# Side-chain swaps in a minibinder against a CheW-like domain

The starting design is a 63-residue minibinder that lays two helices against its target, a CheW-like domain-containing protein from Pseudomonadota.

Starting design: MTKEEKEKFKKELEKQLDLLEKDIKKVVKAFAGNKDTKEIIKEFRKQFIEQMLKIYDYIAKEE

Target: MADPNQYLRLQLGETSYLLPSASGFTIEQREHLITNKSPDGNVAAWQSLRSQRLPAYCLDGMLRVMRHDDWHRAVFLEASPHAVGLVVNEVQLVPRSETVVSPFTPLGLAPTRRGHLFSGAWVTGNRIVLVFDPKAFVAYLQSLGDA

Predicted structure:
């Protein structure tokens, strides 16, 4: 059962984000993934499951695809029809009791066809940490395809 | 994003920051003590707007 009292903390480049953990996920170590050797395309690695390959992407702190080799695992997010992954160097579980996430919904239409990517913000230290809307973030990853 | 779209989105982000104002002040006062919190708050708001604009501008261009 997903733990509604936790967030995943994802470090993308030099930027941290929170992702609600109640959306379902698995963590796979790099040695269990098939690294994409092609310099082209957006997929950094695949998880081979039964008769399918699940793609995982490498993103920088501005959510741009930025393929590099400095990652050690992937987080695969539950999605329909197939899970979709994000390669990371580290992932942490953060109890909600240690965060004060303020929900927000930007007024008006999102500036992209994918809608608003963030559902809230954690104001901490001297920075604001954005919290993903899980469905919107999964949809963004799904849009990255192999083309 | 066009220049006009960026300005419209920036205005929406300012409204969102106004809703977060209480949380920003609380956190800033907790770690800044008696130092000049106005400049620190200004930097918080700037970083939020810059981060959001860069992300959405990139994604909109890929569409």
């Amino acid at each position: 059962m997903a733990d509604p009292n936790q967030y995943l903390r994802l470090q993308l480049g030099e930027t941290s984000y929170l992702l609600p953990s109640a959306s379902g996920f698995t963590i796979e170590q790099r040695e269990h993934l098939i690294t994409n050797k092609s310099p082209d395309g957006n997929v950094a690695a695949w998880q081979s499951l039964r008769s399918q390959r699940l793609p995982a992407y490498c993103l920088d702190g501005m959510l741009r695809v930025m393929r590099h080799d400095d990652w050690h695992r992937a987080v695969f997010l539950e999605a329909s029809p197939h899970a979709v992954g994000l390669v990371v160097n580290e992932v942490q579980l953060v109890p909600r009791s240690e965060t004060v996430v303020s929900p927000f919904t930007p007024l008006g239409l999102a500036p992209t066809r994918r809608g608003h990517l963030f559902s809230g913000a954690w104001v901490t230290g001297n920075r604001i940490v954005l919290v993903f809307d899980p469905k919107a973030f999964v949809a963004y990853l799904q849009s990255l395809g192999d083309a | 994003m066009t220049k006009e779209e960026k300005e419209k989105f920036k205005k929406e982000l300012e409204k969102q920051l106004d809703l977060l104002e209480k949380d920003i002040k609380k956190v800033v006062k907790a770690f800044a003590g008696n130092k000049d919190t106005k400049e620190i708050i200004k930097e918080f708001r700037k970083q939020f707007i810059e981060q959001m604009l860069k992300i959405y501008d990139y994604i909109a261009k890929e569409e």

The binder's first helix runs along the target loop bearing Phe104, Leu107 and Pro111, and reaches the strand at Val123. Its second helix covers the target's Met62, Leu63, Phe118, Ile128 and Leu130. Residues numbered 100 or above always belong to the target, and swaps are always in the binder. All structures and binding outcomes here are computed, not measured.

## F9H

With F9H in the binder, would the complex be more or less stable?

Result: Far less stable, by prediction. The binder's Phe9, in the first helix, rests against Pro111. The histidine design cannot be placed reliably, so its contacts are unknown. A smaller, more polar ring may be a poor substitute for phenylalanine here.

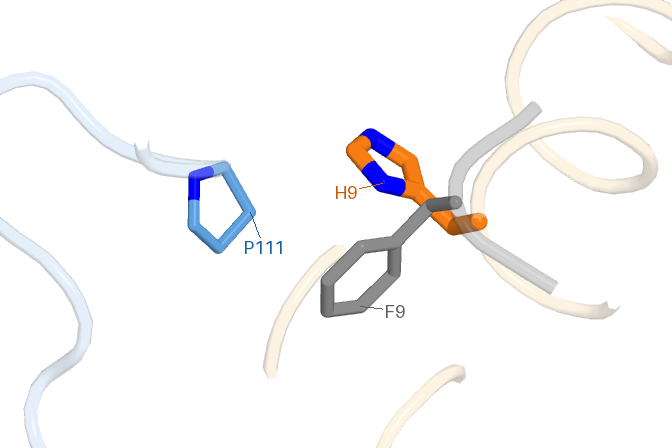
F9H beside target Pro111, with the old side chain gray, the new one orange and the target blue. Throughout, dashed lines are the polar contacts of just the one model drawn; the text follows the consensus of the predictions, so the two can differ.

## I55V and Y58E

Is the design with I55V and Y58E at least as good as the running best?

Result: No, it is predicted to fall far short. In the binder's second helix, Ile55 meets target Met62, Leu63 and Phe118, while Tyr58 lies against target Arg64. No dependable pose emerges after the swaps. Both remove packing surface, and either could be responsible.

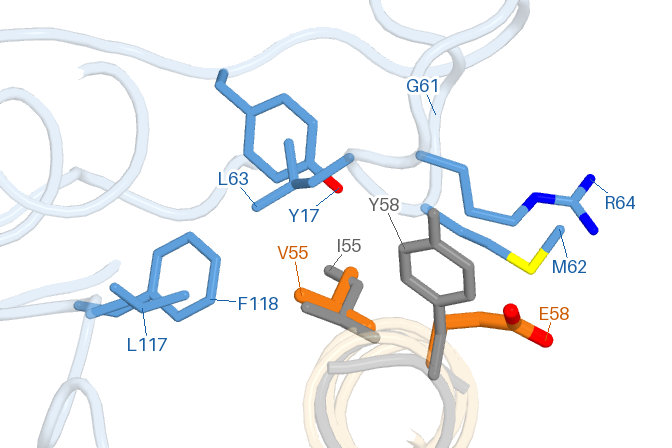
I55V and Y58E near target Met62, Leu63, Arg64 and Phe118.

## F44E and F48W

What is the verdict on F44E with F48W: tighter, looser or the same?

Result: Much looser, as modelled. At binder position 44, glutamate forms a salt bridge with Arg127 but gives up phenylalanine's contacts with Val123 and Ile128. The binder's Trp48 keeps the partners Phe48 had. Lost nonpolar packing or a crowded tryptophan could outweigh the new charge pair.

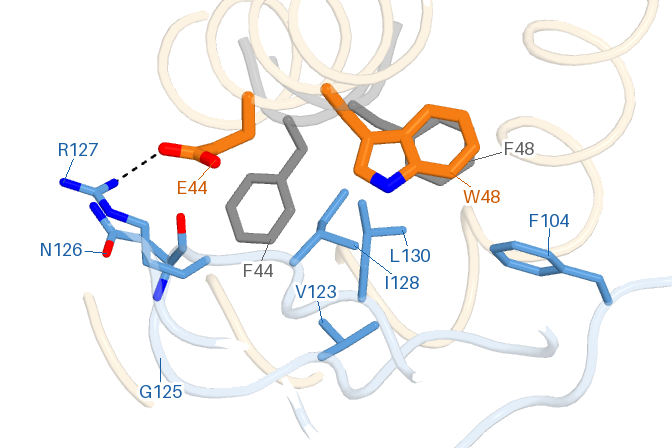
F44E and F48W among target Phe104, Val123, Arg127, Ile128 and Leu130.

## M52R

Is it true that M52R would impair recognition of the target?

Result: True, predicted recognition is severely impaired. The binder's Met52 sits on Phe118 and Leu130, and the arginine design finds no convincing placement. Burying a charge against these nonpolar side chains is probably costly.

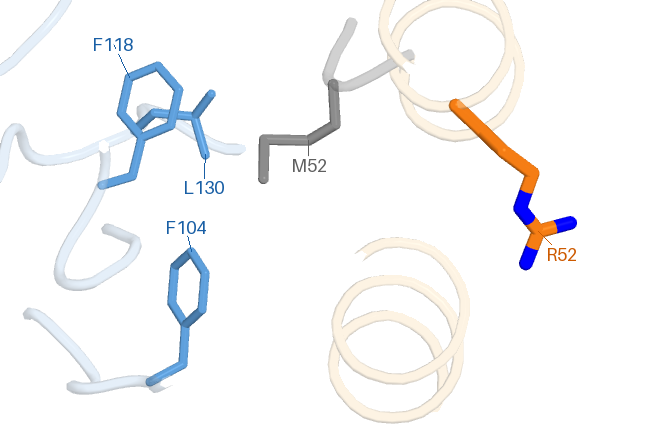
M52R laid onto the earlier design's pose, near target Phe104, Phe118 and Leu130.

## F48L and E63A

Is binding diminished in the design with F48L and E63A?

Result: Yes, computed binding is greatly diminished. The binder's Leu48 still reaches Ile128 and Leu130 but loses Phe104. At the binder's tip, alanine only grazes Arg113, where glutamate made backbone hydrogen bonds and a salt bridge to Arg114. This design alone cannot separate the two losses.

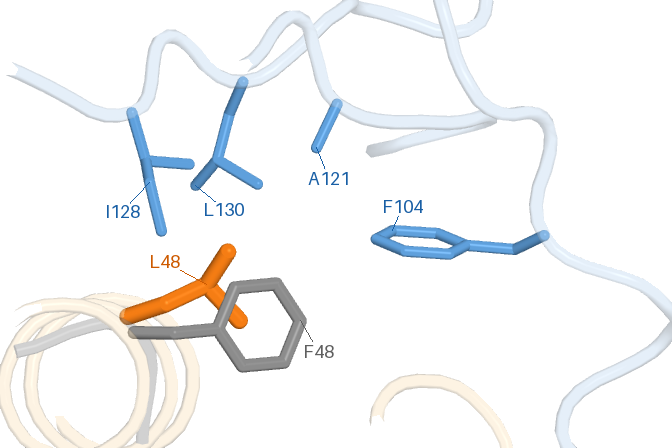
F48L beside target Phe104, Ile128 and Leu130.

## Y56V

Does Y56V strengthen binding?

Result: No, predicted binding gets far weaker. The binder's Tyr56 nestles among Pro111, Thr112, Leu117 and Phe118 and hydrogen-bonds to the Leu117 backbone. Valine has neither the reach nor the hydroxyl, which may be why this design has no trustworthy pose.

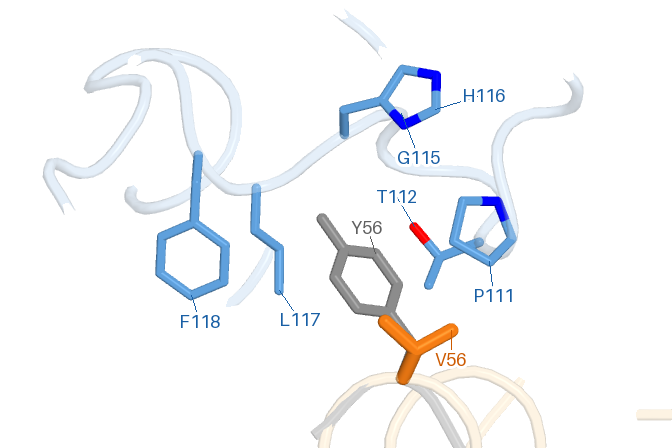
Y56V among target Pro111, Thr112, Leu117 and Phe118.

## E63Q

Would E63Q make the complex more or less stable?

Result: About equally stable in the model. The binder's last residue loses its bonds to Arg113 and Arg114 and merely brushes Pro111, while binder Gln16 and Tyr56 gain hydrogen bonds. The terminal salt bridge appears dispensable, which casts suspicion on F48L in the earlier pair. The starting design remains the running best.

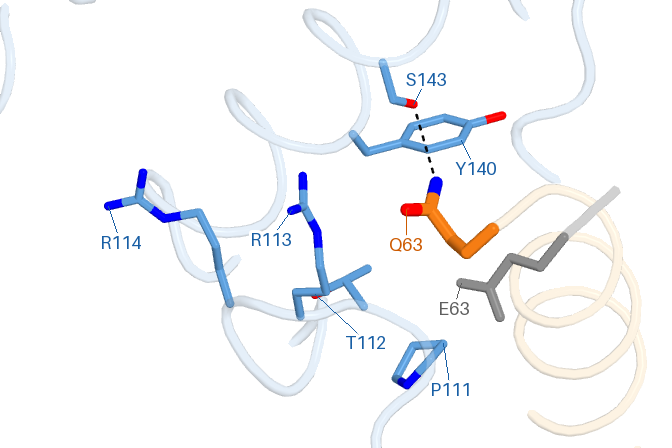
E63Q near target Pro111, Thr112, Arg113 and Arg114.

## K15M and M52F

With the running best as the bar, does the design with K15M and M52F clear it?

Result: No, it falls short in the prediction. The binder's Met15 hardly reaches Leu107, which lysine lay against. Its Phe52 keeps Phe118 and Leu130 and adds Phe104, but neighbouring Gln51 loses its hold on target Tyr17 and Leu130. The rigid ring may displace that neighbour, though neither swap is tested alone.

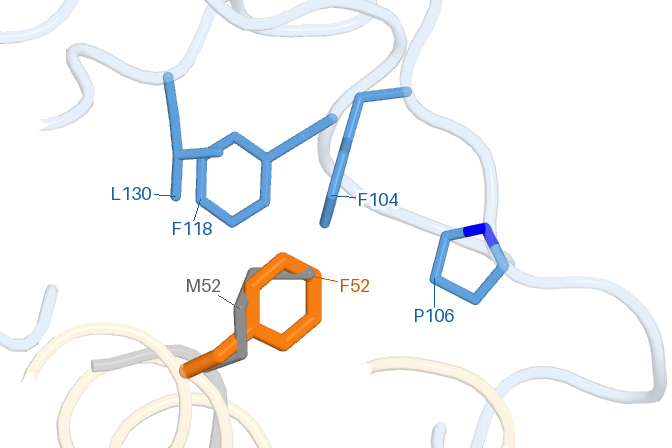
M52F beside target Phe104, Phe118 and Leu130.

## L20M

Is binding tighter, looser or the same with L20M?

Result: Tighter, by prediction. In the binder's first helix, Leu20 only skims Ser102 and Ala121, whereas methionine settles against both. Its longer, flexible side chain seems to close a gap. Binder Gln16 also gains a hydrogen bond to the Thr105 backbone. L20M is carried forward in the running best.

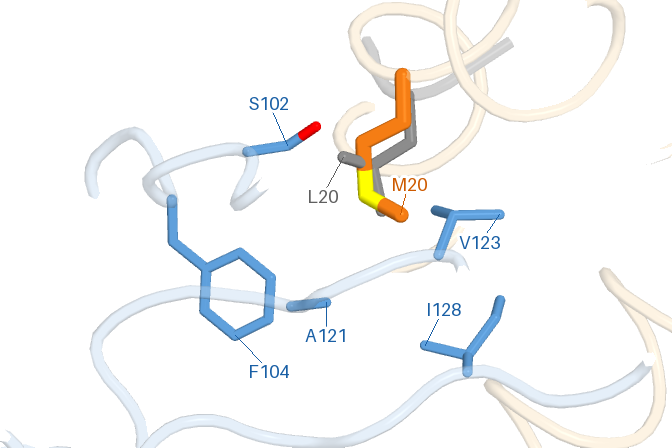
L20M near target Ser102, Phe104 and Ala121.

## E12R and V27S

E12R with V27S would impair recognition: true or not?

Result: Not true; recognition is predicted to improve. The binder's Arg12 keeps Leu107, adds Gly108 and hydrogen-bonds to the Leu109 backbone. Further along that helix, Ser27 trades valine's contacts with Val123, Thr124 and Gly125 for a hydrogen bond to the Val100 backbone. Accessible backbone may suit these hydrogen-bond donors, but the gain belongs to the pair. Both swaps join the running best.

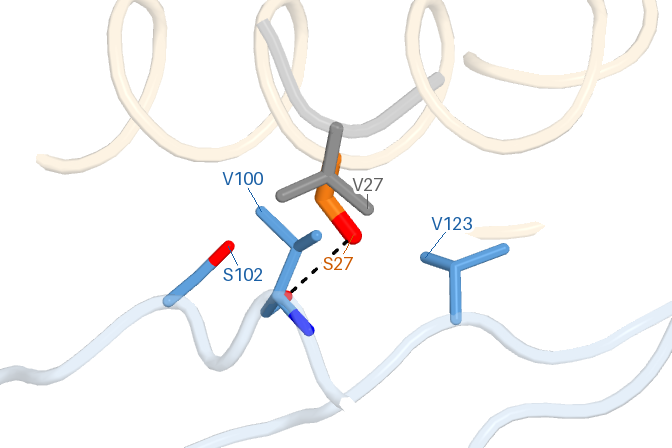
V27S near target Val100, Ser102 and Val123, with the old binder laid onto the new pose.

## K61E

Does K61E diminish binding?

Result: No, expected binding is essentially undiminished. Binder position 61, late in the second helix, makes no lasting target contact with either side chain, which probably explains why reversing its charge matters little. The swap is not kept.

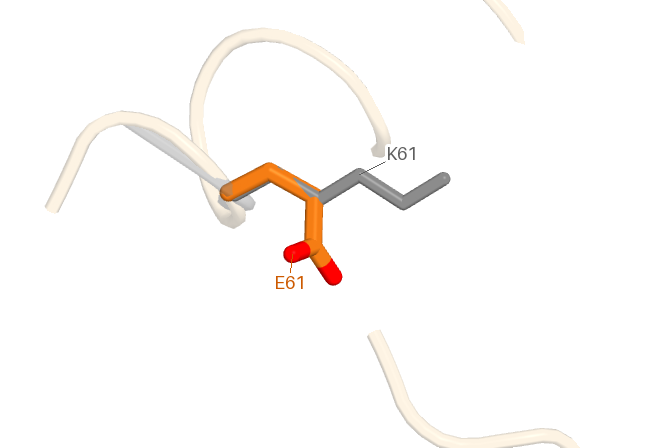
K61E, with no target residue close enough to be drawn.

## F9Q

Does F9Q strengthen the binder's hold on the target?

Result: No, modelled binding gets much weaker. The binder's Gln9 still touches Pro111 and adds a hydrogen bond to the Leu109 backbone, but its Arg12 loses the bond to that residue and its Met1 leaves Pro111. Together with F9H, this suggests that position 9 needs nonpolar bulk more than a polar group.

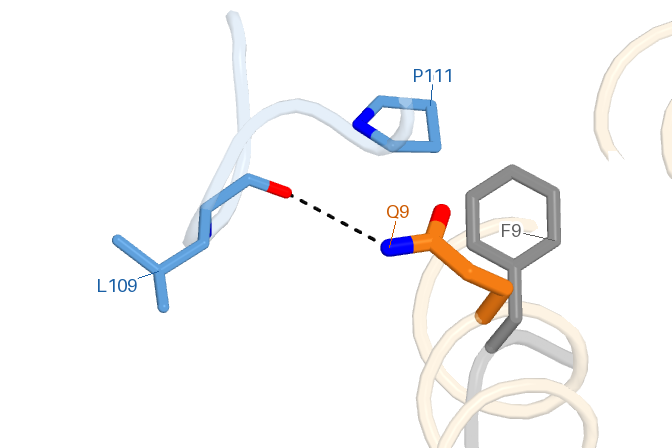
F9Q beside target Leu109 and Pro111.

## R12Q and D23P

If R12Q and D23P went into the binder, would the complex be more or less stable?

Result: About equally stable, as computed. The binder's Gln12 hydrogen-bonds to the Leu107 and Leu109 backbones, apparently standing in for arginine. Its Pro23 keeps a backbone hydrogen bond with Ser102 but loses Pro103. Proline often disrupts helices, yet the pair shows no clear cost. Neither swap is kept.

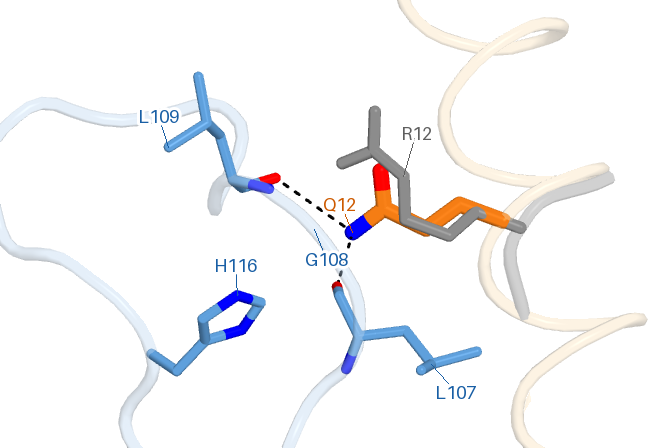
R12Q along target Leu107, Gly108 and Leu109.

## F44M

Does the F44M design measure up to the running best?

Result: Yes, and it is predicted to surpass it. In the running best, binder Phe44 touches Ala121, Val123 and Ile128. Methionine keeps Ile128 and shifts to Asn126 and Arg127. A flexible, uncharged chain may follow this surface better. The binder's first helix also adjusts, with Phe9 moving from Pro111 to Leu107, and Gln16 and Leu19 gaining contacts with Thr105. F44M is carried forward.

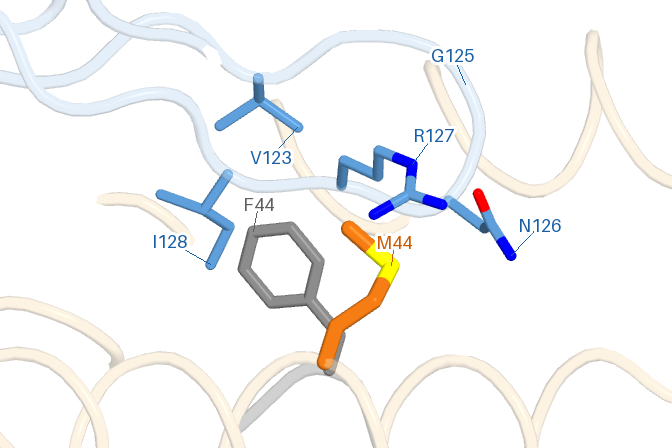
F44M near target Val123, Asn126, Arg127 and Ile128, with the old binder laid onto the new pose.

## E5K and F31Y

What is the verdict on E5K with F31Y: tighter, looser or the same?

Result: About the same, by prediction. Binder position 5 has no stable target partner before or after. At the other end of that helix, Tyr31 lies on Gly125 and Asn126 just as phenylalanine does. The running best is unchanged.

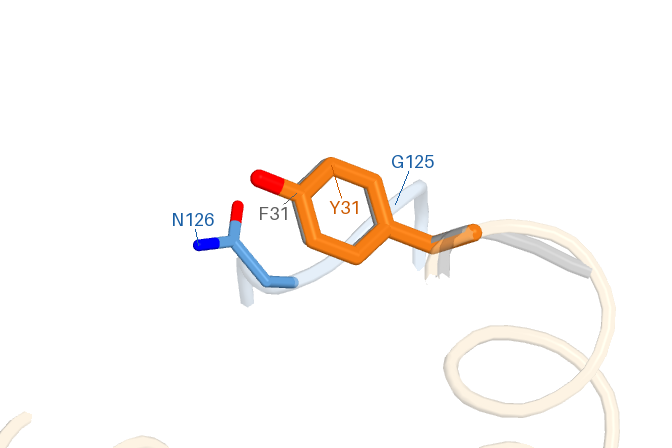
F31Y beside target Gly125 and Asn126.

## R12E and F31Y

Is it true that R12E with F31Y would impair recognition?

Result: Not true; predicted recognition stays about steady. Back to glutamate, binder position 12 keeps Leu107 and loses Gly108, while position 31 keeps its partners. This hints that V27S mattered more than E12R in their joint gain, although the surrounding design has since changed. Neither swap is adopted.

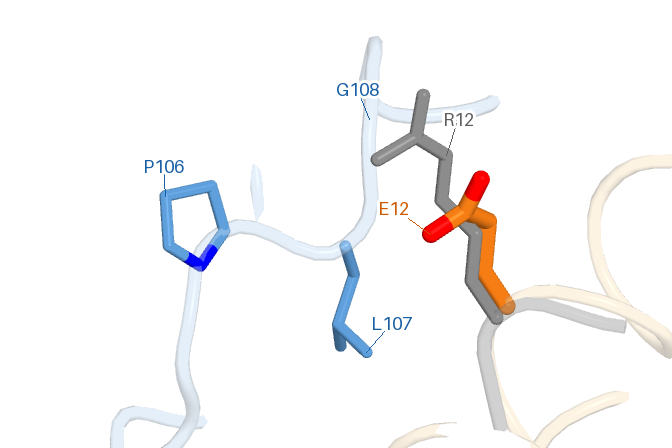
R12E near target Pro106, Leu107 and Gly108.

## F31Y

Is binding diminished by F31Y alone?

Result: No, modelled binding is about level. Either ring covers Gly125 and Asn126, and the added hydroxyl shows no hydrogen bond to the target. It therefore seems unlikely that F31Y masks an effect of E5K or R12E. The running best keeps phenylalanine.

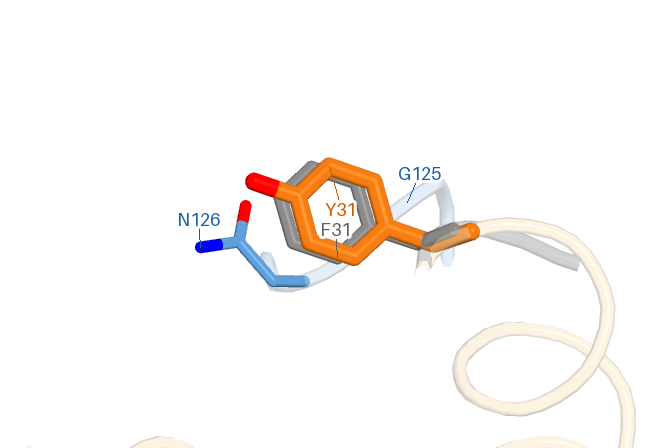
F31Y on its own, next to target Gly125 and Asn126.

## S27L

Does S27L strengthen binding?

Result: No, predicted binding gets weaker. In the running best, binder Ser27 now touches Val123 and hydrogen-bonds to the Gly125 backbone. Leucine meets Val100 and Val123 but cannot make that bond, and binder Gln16 and Leu19 lose contacts with Thr105. The extra bulk may nudge the first helix out of place. Serine stays.

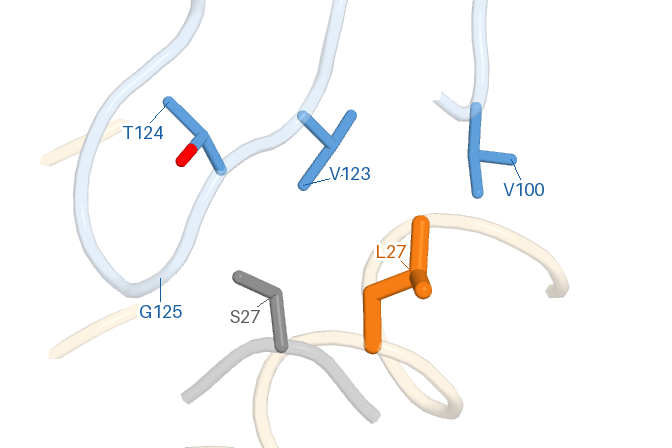
S27L among target Val100, Val123, Thr124 and Gly125.

## What this target wants from a binder

The best design overall carries E12R, L20M, V27S and F44M. It is predicted to bind far better than the start, with a confidently modelled interface.

Final design: MTKEEKEKFKKRLEKQLDLMEKDIKKSVKAFAGNKDTKEIIKEMRKQFIEQMLKIYDYIAKEE

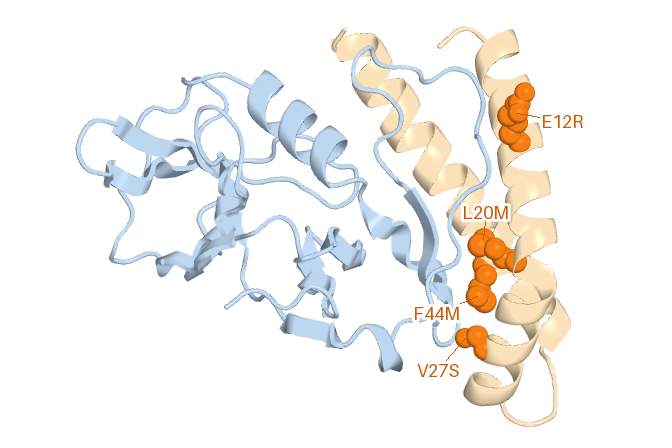
The final complex, with the target pale blue, the binder pale orange and side chains that differ from the start as orange spheres.

The predictions favor a largely nonpolar face on the binder's second helix. Its Phe48 and Met52 cover target Phe104, Phe118, Ile128 and Leu130, and its Tyr56 combines ring packing with a hydrogen bond to the Leu117 backbone. Binder Phe48, Ile55 and Tyr58 look worth keeping, though the evidence comes only from paired swaps. Flexible methionine is favored at binder positions 20 and 44. The first helix does best with phenylalanine at 9 and, it appears, a small hydrogen-bond donor at 27.

The predictions disfavor polar replacements at binder position 9, arginine at 52, a short side chain at 56 and leucine at 27. Positions 5, 12 and 61 tolerate charge reversal, 31 accepts phenylalanine or tyrosine, and 63 can trade its charge for glutamine. Overall, the models favor preserving the nonpolar fit, and a new salt bridge or hydrogen bond is no guarantee of better predicted binding.